Designing a minibinder against peptide deformylase

A methionine juts from a strand of this Bacillota peptide deformylase, and the starting design, a 65-residue minibinder with two helices, surrounds it with aromatic rings. All structures and binding outcomes here are computed predictions, not measurements.

Target: MALLKVREIGDPVLRTKAKEIDEVNKKTNELIDNMFETMYAEDGVGLAAPQIGMLKRIAVVDIREGNKVILINPEIIEKEGKAIMEEGCLSIPGETGDVIRAEKIKVKSLNRKGKEVTFLAEGFEARAIQHEIDHLDGILFVDKIIKIAE

Starting binder: SELERKRREVRRAYRIFRRASDPLYDAYERRDRERVRRVVREYRREFRRWRRALREYFGYYWYAR

Backbone model:
Amino acid sequence: MALLKVREIGDPVLRTKAKEIDEVNKKTNELIDNMFETMYAEDGVGLAAPQIGMLKRIAVVDIREGNKVILINPEIIEKEGKAIMEEGCLSIPGETGDVIRAEKIKVKSLNRKGKEVTFLAEGFEARAIQHEIDHLDGILFVDKIIKIAE
Amino acid sequence: SELERKRREVRRAYRIFRRASDPLYDAYERRDRERVRRVVREYRREFRRWRRALREYFGYYWYAR
Repeated sequence: MALLKVREIGDPVLRTKAKEIDEVNKKTNELIDNMFETMYAEDGVGLAAPQIGMLKRIAVVDIREGNKVILINPEIIEKEGKAIMEEGCLSIPGETGDVIRAEKIKVKSLNRKGKEVTFLAEGFEARAIQHEIDHLDGILFVDKIIKIAE
Repeated sequence: SELERKRREVRRAYRIFRRASDPLYDAYERRDRERVRRVVREYRREFRRWRRALREYFGYYWYAR
């Protein structure tokens, strides 16, 4: 498995909409494996392919609850609730901010076999998935920071 | 197991954090500045505690660094 370079804000790749892939093959799964390894090496919970210079609609999430989330051509088809939580991003070192996201989501995605699956996520995992799907559209969390007056 | 214990501790810290986060969201949505001020410190403290638990037990941040 190979570590990939994480791109930082200012790189145009982070603002470009990623393209759907036509099929899930061996190269797709090798990329996914490398993305997980890169995410783990960077101590992250999620990584999107644009962050490693690839404009493909692929992302990975693992909040260390025993389930790895693989997102291929993902679509959020339902959202419920709202929650505030501070976020950060591997591509924007030194920046954090409070972001409102849906508390629960229903996601449609392809799996490693290229089959369509639908699953539910909630809480921190749902937040991470929404954060990573935004990357696929060139959206960064800093676009969504709310100002909390004190 | 030890892994299960660690996961339980992180989940507990998350639940405690949510008890502070949910009132903050409600106050923010209602534009209740006084209530925001009363709850924001606890929200930030409990977020930090939960984040520390993640790092301590699983070696990660919500984000790198």

That methionine is target Met85, and the rings are the binder's Tyr14, Phe17, Tyr43, Phe47 and Trp50. Target Ile84 and Phe124 extend the hydrophobic patch, while binder arginines pair with acidic side chains around it. Each candidate adds substitutions to the running best, initially the starting design. Below, residues belong to the binder unless marked as the target's.

Candidate 1. If Phe17His + Arg37Tyr is tested, it is expected to come out behind the running best. Phe17, in the first helix, rests on target Met85, which the more polar histidine only grazes. In the second helix, Arg37 lies against target Glu150, whereas tyrosine meets target Ala149. Poorer hydrophobic cover or the loss of a positive charge near an acid could be responsible.

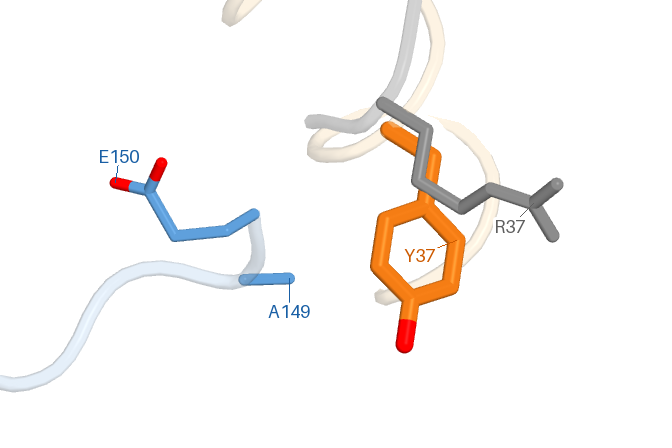
Arg37Tyr beside target Ala149 and Glu150, with the old side chain gray, the new one orange and target residues blue. The close-ups each come from a single predicted structure, whose polar contacts are dashed; the text follows the consensus of the predictions, so the two can differ.

Candidate 2. Once Arg18Ala + Ala64Ser is in the sequence, predicted affinity is lower. Alanine gives up Arg18's salt bridge to target Glu103, and Asp22 now sits near that glutamate, so attraction may have turned into repulsion. At the end of the second helix, Ala64 skims target Leu90, and serine only brushes target Cys89 and Leu90.

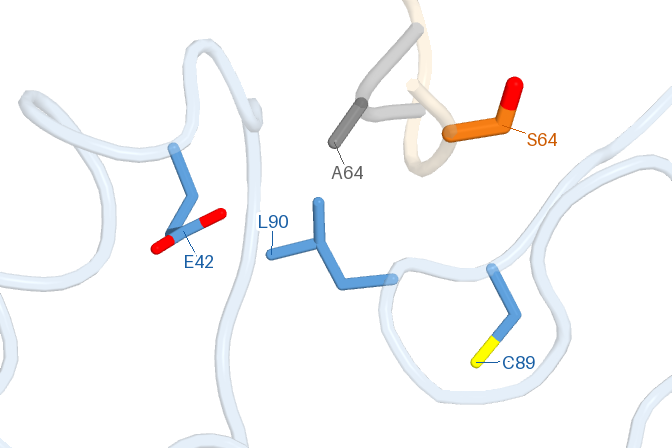
Ala64Ser with target Glu42, Cys89 and Leu90.

Candidate 3. The sequence containing Phe47Arg + Gly59Asp is predicted to bind far more loosely. Phe47 lies across target Met85 and Glu86, and Gly59 just reaches target Asp43. The variant cannot be placed reliably, so its contacts are unknown. Putting a charge into the aromatic cluster is plausibly costly, as is setting one aspartate near another.

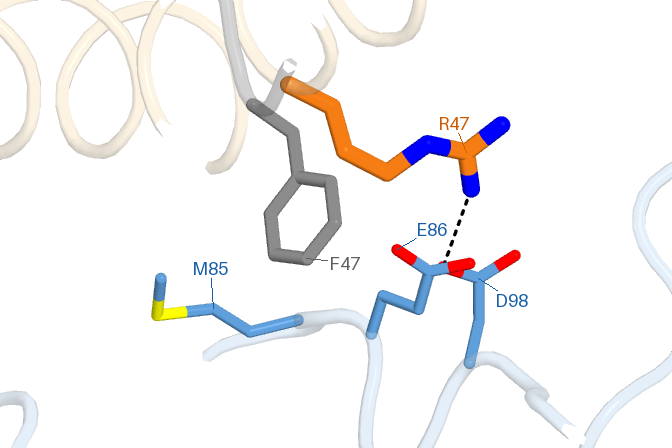
Phe47Arg with target Met85, Glu86 and Asp98.

Candidate 4. Carrying Arg44Lys + Tyr63Pro, the binder is expected to attach less firmly. Arg44 forms salt bridges with target Asp98 and Glu150, but lysine finds no lasting partner despite having the same charge. Tyr63 sits against target Gly88 and Thr96, and proline against target Glu86, Glu87 and Thr96. The missing bridges may explain the decline, though proline could also strain the helix end.

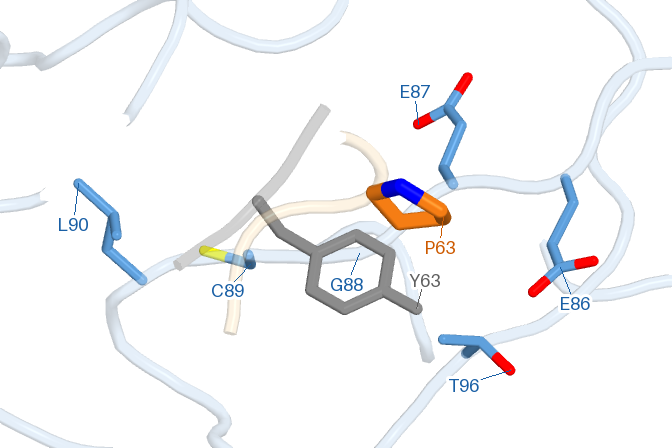
Tyr63Pro with target Glu86, Glu87, Gly88 and Thr96.

Candidate 5. Introduced into this binder, Ser21Thr + Tyr28Phe is a large predicted setback for binding. Ser21 hydrogen-bonds to the backbone of target Ile84, and Tyr28 nestles among target Ile84, Ile100 and Ile146. Threonine's extra methyl might crowd a close approach to the strand. With no dependable model of the complex, however, contacts cannot explain why such modest changes cost so much.

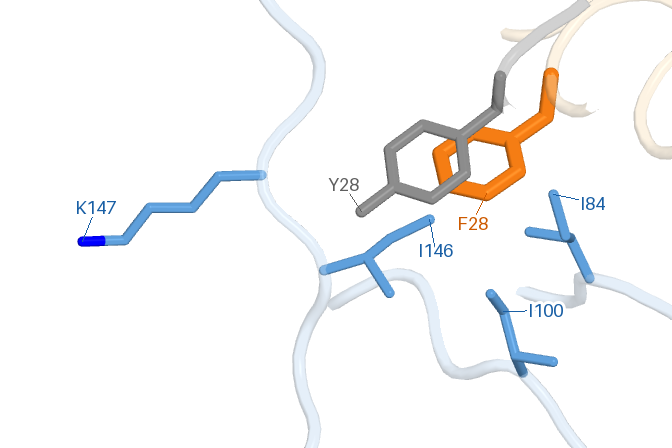
Tyr28Phe with target Ile84, Ile100 and Ile146.

Candidate 6. The modelled grip of the Phe17Trp + Leu24Met variant loosens sharply. Phe17 covers target Met85, and Leu24 fits against target Ile84 and Ile148. Where the variant sits is uncertain. Both replacements are still hydrophobic, which suggests that this face of the first helix depends on size and shape as well.

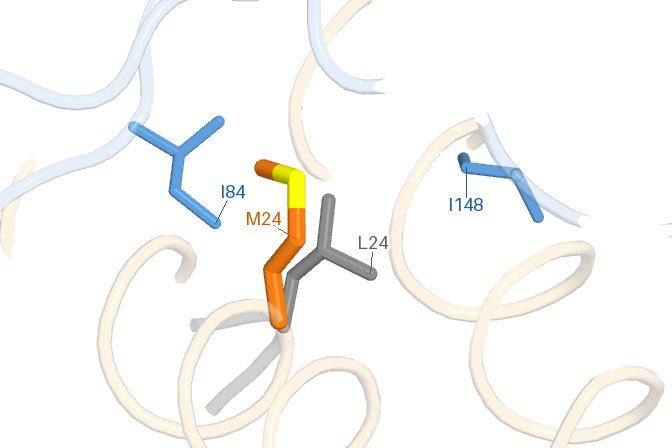
Leu24Met with target Ile84 and Ile148.

Candidate 7. If Leu54His + Phe58Leu is tested, it is predicted to finish ahead of the running best. Histidine keeps Leu54's contact with target Phe124, while Leu58 retains the phenylalanine's contact with target Arg64 and adds target Val45. The binder shifts, bringing Tyr57 and Tyr61 against target Arg64, with Tyr57 also hydrogen-bonding to its backbone. A better fit along this loop may be the benefit, though neither substitution can take sole credit. This becomes the running best.

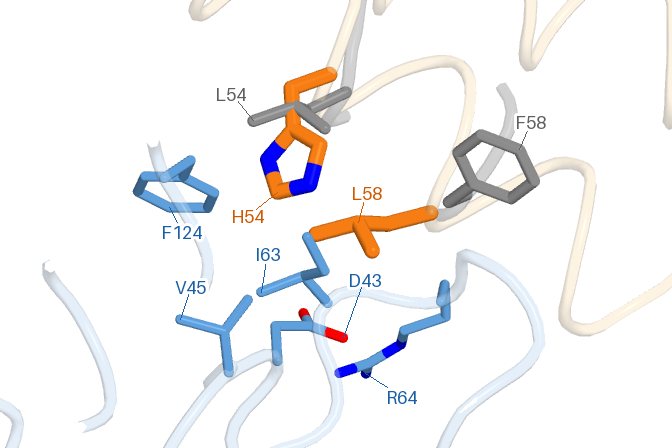
Leu54His + Phe58Leu with target Val45, Arg64 and Phe124.

Candidate 8. With Arg44Ser + Arg51Lys in the sequence, computed affinity is much lower. Lysine preserves Arg51's salt bridge to target Glu86, but the short serine loses Arg44's links to target Asp98 and Glu150. That makes position 44 the likelier cause. New packing between Val36 and target Ile148 apparently does not compensate.

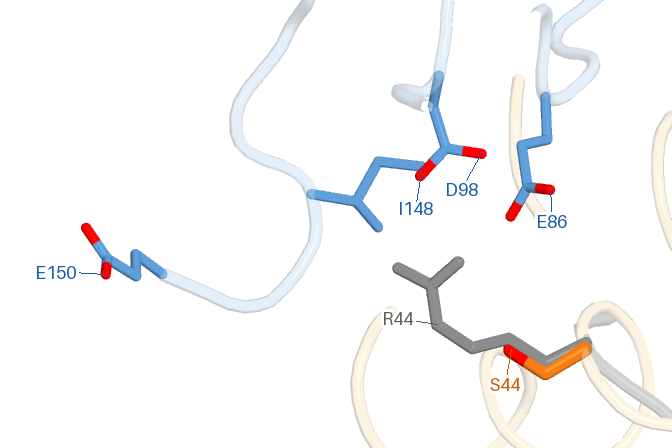
Arg44Ser with target Glu86, Asp98, Ile148 and Glu150.

Candidate 9. The sequence containing Arg11Gln + Trp62Asp is predicted to bind more tightly. Glutamine reduces Arg11's salt bridge and packing with target Glu65 to a glancing touch. Trp62, which by now leans on target Tyr40, gives way to an aspartate that forms a salt bridge with target Arg64. That pairing may outweigh the lost contacts and the nearby negative charge of target Asp43. Both substitutions join the running best.

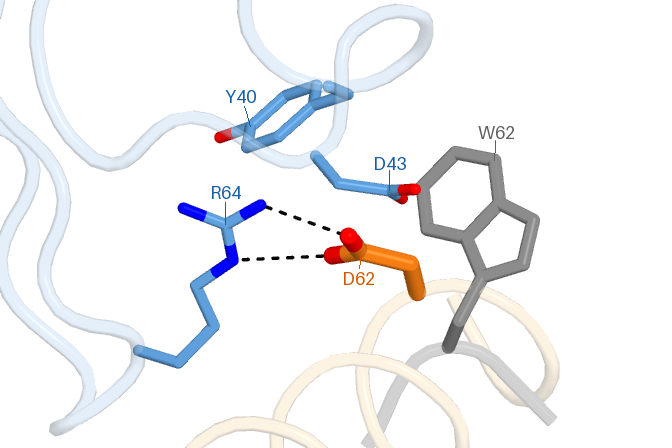
Trp62Asp with target Tyr40, Asp43 and Arg64.

Candidate 10. Carrying Ser21Thr + Arg37Leu, the binder is predicted to hold on less firmly. Threonine loses serine's hydrogen bond to the backbone of target Ile84. Leucine leaves target Glu150, where Arg37 rested, and scarcely reaches target Ala149. Val40 and Arg44 also let go of that glutamate. These losses seem to exceed the packing gained by Tyr28 on target Ile84 and Val36 on target Ile148.

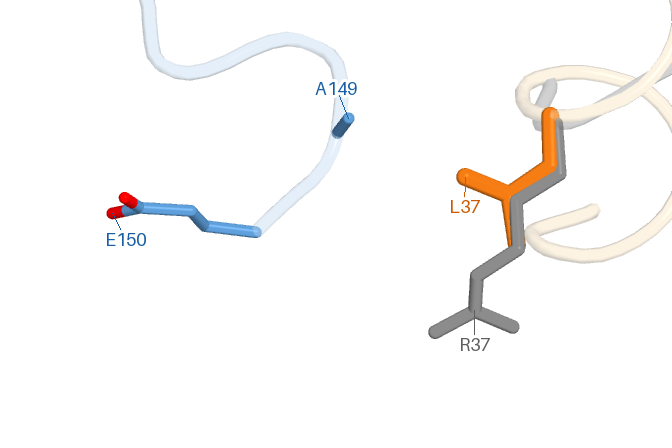
Arg37Leu with target Ala149 and Glu150.

Candidate 11. Introduced into the running best, Phe17Trp + Tyr57Gln is a major setback for modelled binding. Tryptophan still covers target Met85, but glutamine keeps neither Tyr57's packing nor its backbone hydrogen bond at target Arg64. The binder moves, and although His54 gains a hydrogen bond to the backbone of target Ile63, Tyr14 leaves target Met85, Val40 leaves target Glu150 and Tyr61 leaves target Arg64. Either the bulkier ring or the lost tyrosine could drive this rearrangement.

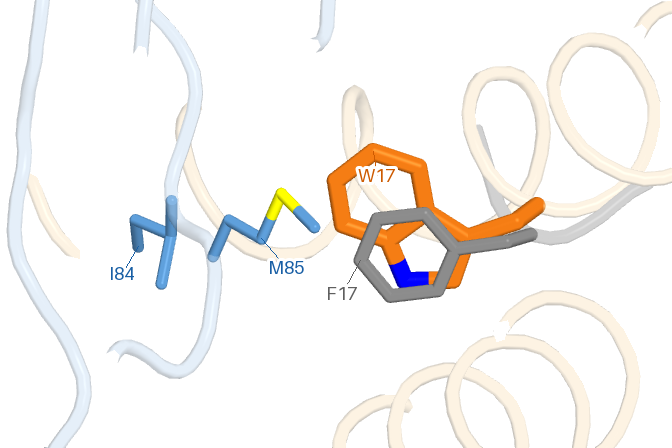
Phe17Trp with target Ile84 and Met85.

Candidate 12. The predicted grip of the Tyr28His + Tyr61Leu variant loosens greatly. Tyr28 spans target Ile100 and Ile146, while the smaller histidine reaches only the latter. Leucine stays against target Arg64 as Tyr61 did, but the salt bridges from Asp62 to target Arg64 and from Arg65 to target Glu37 disappear. The damage may therefore come from both ends of the interface.

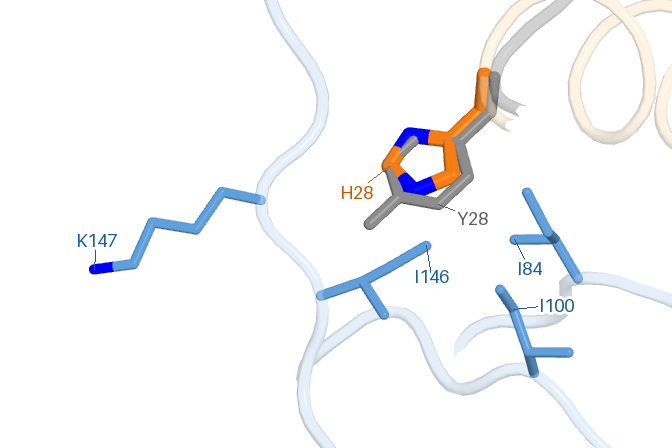
Tyr28His with target Ile84, Ile100 and Ile146.

Candidate 13. If Tyr14Phe + Arg44Lys is tested, it is expected to fall far behind the running best. Phenylalanine keeps Tyr14's packing against target Met85, Gly123 and Phe124, but has no hydroxyl to bond with the backbone of target Phe124. Lysine again fails to hold target Asp98 and Glu150, and Val40 slips off the latter, though Tyr28 picks up target Ile84. Preserving a ring and a charge seems insufficient when their polar contacts vanish.

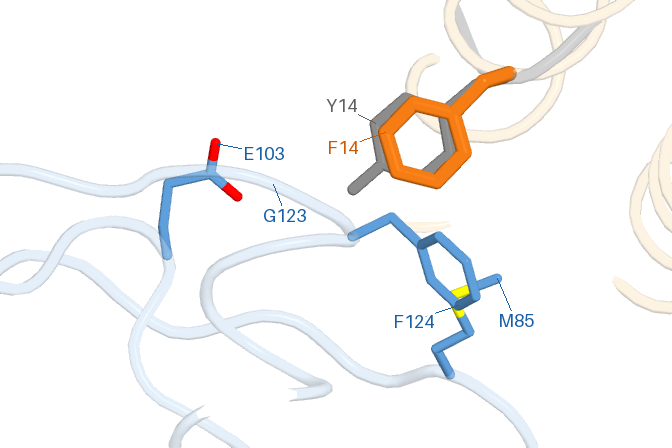
Tyr14Phe with target Met85, Gly123 and Phe124.

Candidate 14. Once Arg44Leu + His54Ala is in place, predicted affinity drops steeply. No trustworthy arrangement of the complex emerges, so any explanation rests on the old contacts. Leucine cannot reproduce Arg44's salt bridges to target Asp98 and Glu150, and alanine is probably too small to replace His54 against target Phe124.

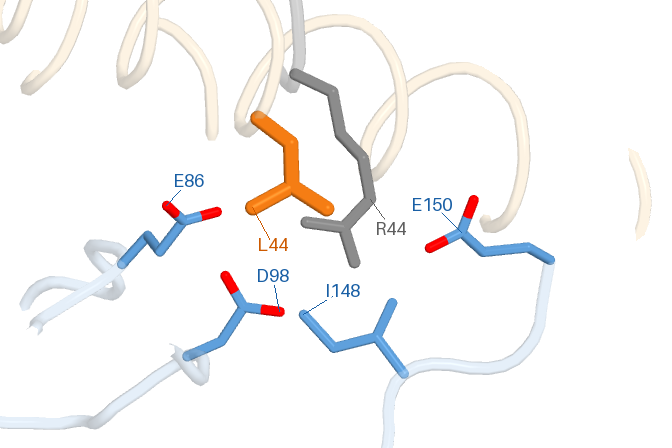
Arg44Leu, laid onto the earlier design's pose, with target Glu86, Asp98, Ile148 and Glu150.

Candidate 15. Carrying Arg7Glu + Val40Asn, the binder is expected to attach less firmly. Arg7 only brushes target Arg64, while glutamate brings a like charge near target Glu65. Asparagine keeps Val40's contact with target Ile148 but loses target Glu150. Arg44 trades that same glutamate for target Glu86, and Val36 meets target Ile148. Repulsion and a weaker hold on the target's tail are both plausible causes.

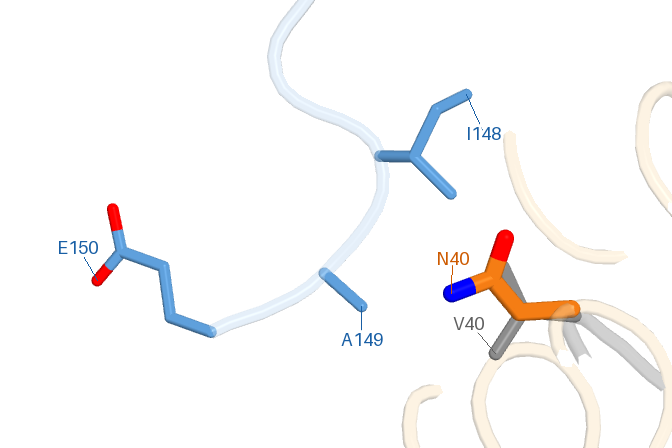
Val40Asn with target Ile148, Ala149 and Glu150.

Candidate 16. The sequence containing His54Leu + Asp62Trp is predicted to bind more loosely. Both substitutions restore starting residues. Leucine, like histidine, contacts target Phe124, while tryptophan exchanges the salt bridge to target Arg64 for packing against target Tyr40 and Ala41. Elsewhere, Tyr14 loses target Gly123, Arg44 gains target Glu86 and Leu58 gains target Asp43. Alongside candidate 9, this supports aspartate at position 62 without isolating its effect.

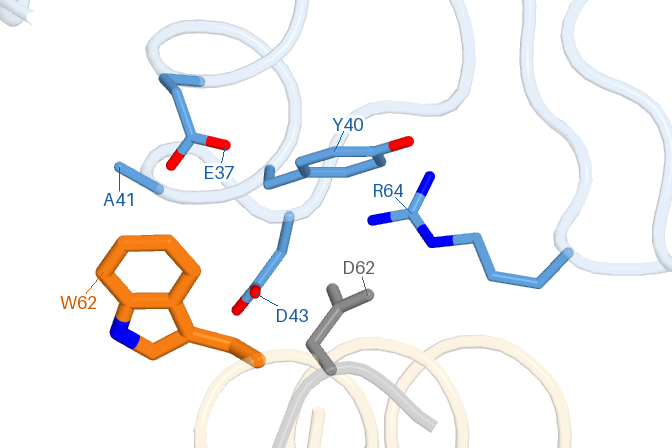
Asp62Trp with target Tyr40, Ala41, Asp43 and Arg64.

Candidate 17. Introduced into this binder, Val40Pro + Trp50His is a severe setback for predicted binding. Val40 touches target Ile148 and Glu150, and Trp50 spans target Met85 and Phe124. The variant's position on the target is unresolved. Proline may disrupt the second helix, and histidine offers much less hydrophobic surface than tryptophan.

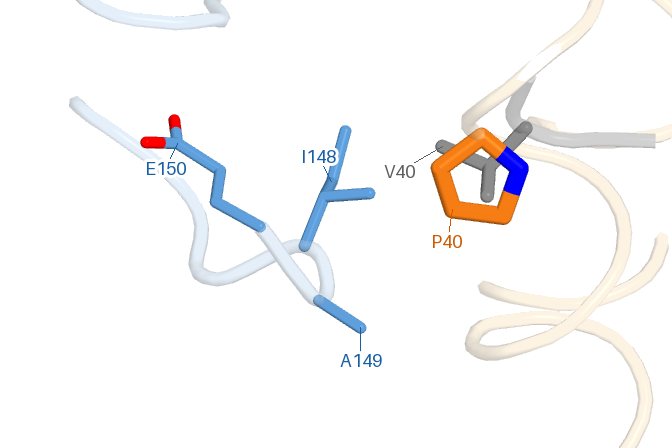
Val40Pro with target Ile148, Ala149 and Glu150.

The best design overall is candidate 9, which differs from the start by Arg11Gln + Leu54His + Phe58Leu + Trp62Asp. It is predicted to bind better than the starting design, and its interface is modelled with confidence.

Final binder: SELERKRREVQRAYRIFRRASDPLYDAYERRDRERVRRVVREYRREFRRWRRAHREYLGYYDYAR

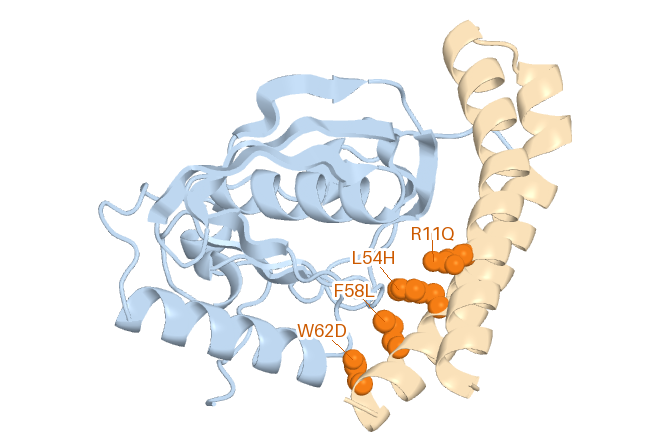
The whole final complex, with the target pale blue, the binder pale orange and side chains that differ from the start as orange spheres.

What does this target want from a binder? Because the substitutions come in pairs, preferences at single positions are inferences. The predictions favor aromatic cover over target Met85 and Phe124, supplied by Tyr14, Phe17, Phe47 and Trp50, with Leu24 and Tyr28 against the neighboring target isoleucines. They also favor hydroxyls that reach the target backbone, as on Tyr14 and the compact Ser21. Tyr25 and Tyr43 share this surface but are never varied.

Around that core, the predictions favor arginines at positions 18, 37 and 44 facing the target's acids, with Val40 against its tail. At the loop bearing target Arg64, they favor Leu58 together with His54, tyrosines at 57 and 61, and an aspartate at 62. Not every salt bridge appears necessary, since the best design does without the one from Arg11.

The changes to avoid, on these predictions, are charge or extra bulk in the aromatic cluster, proline in the second helix, and acids facing target acids without a compensating partner. Even similar side chains deserve caution: every candidate with threonine at 21, tryptophan at 17 or lysine at 44 is predicted to bind less well.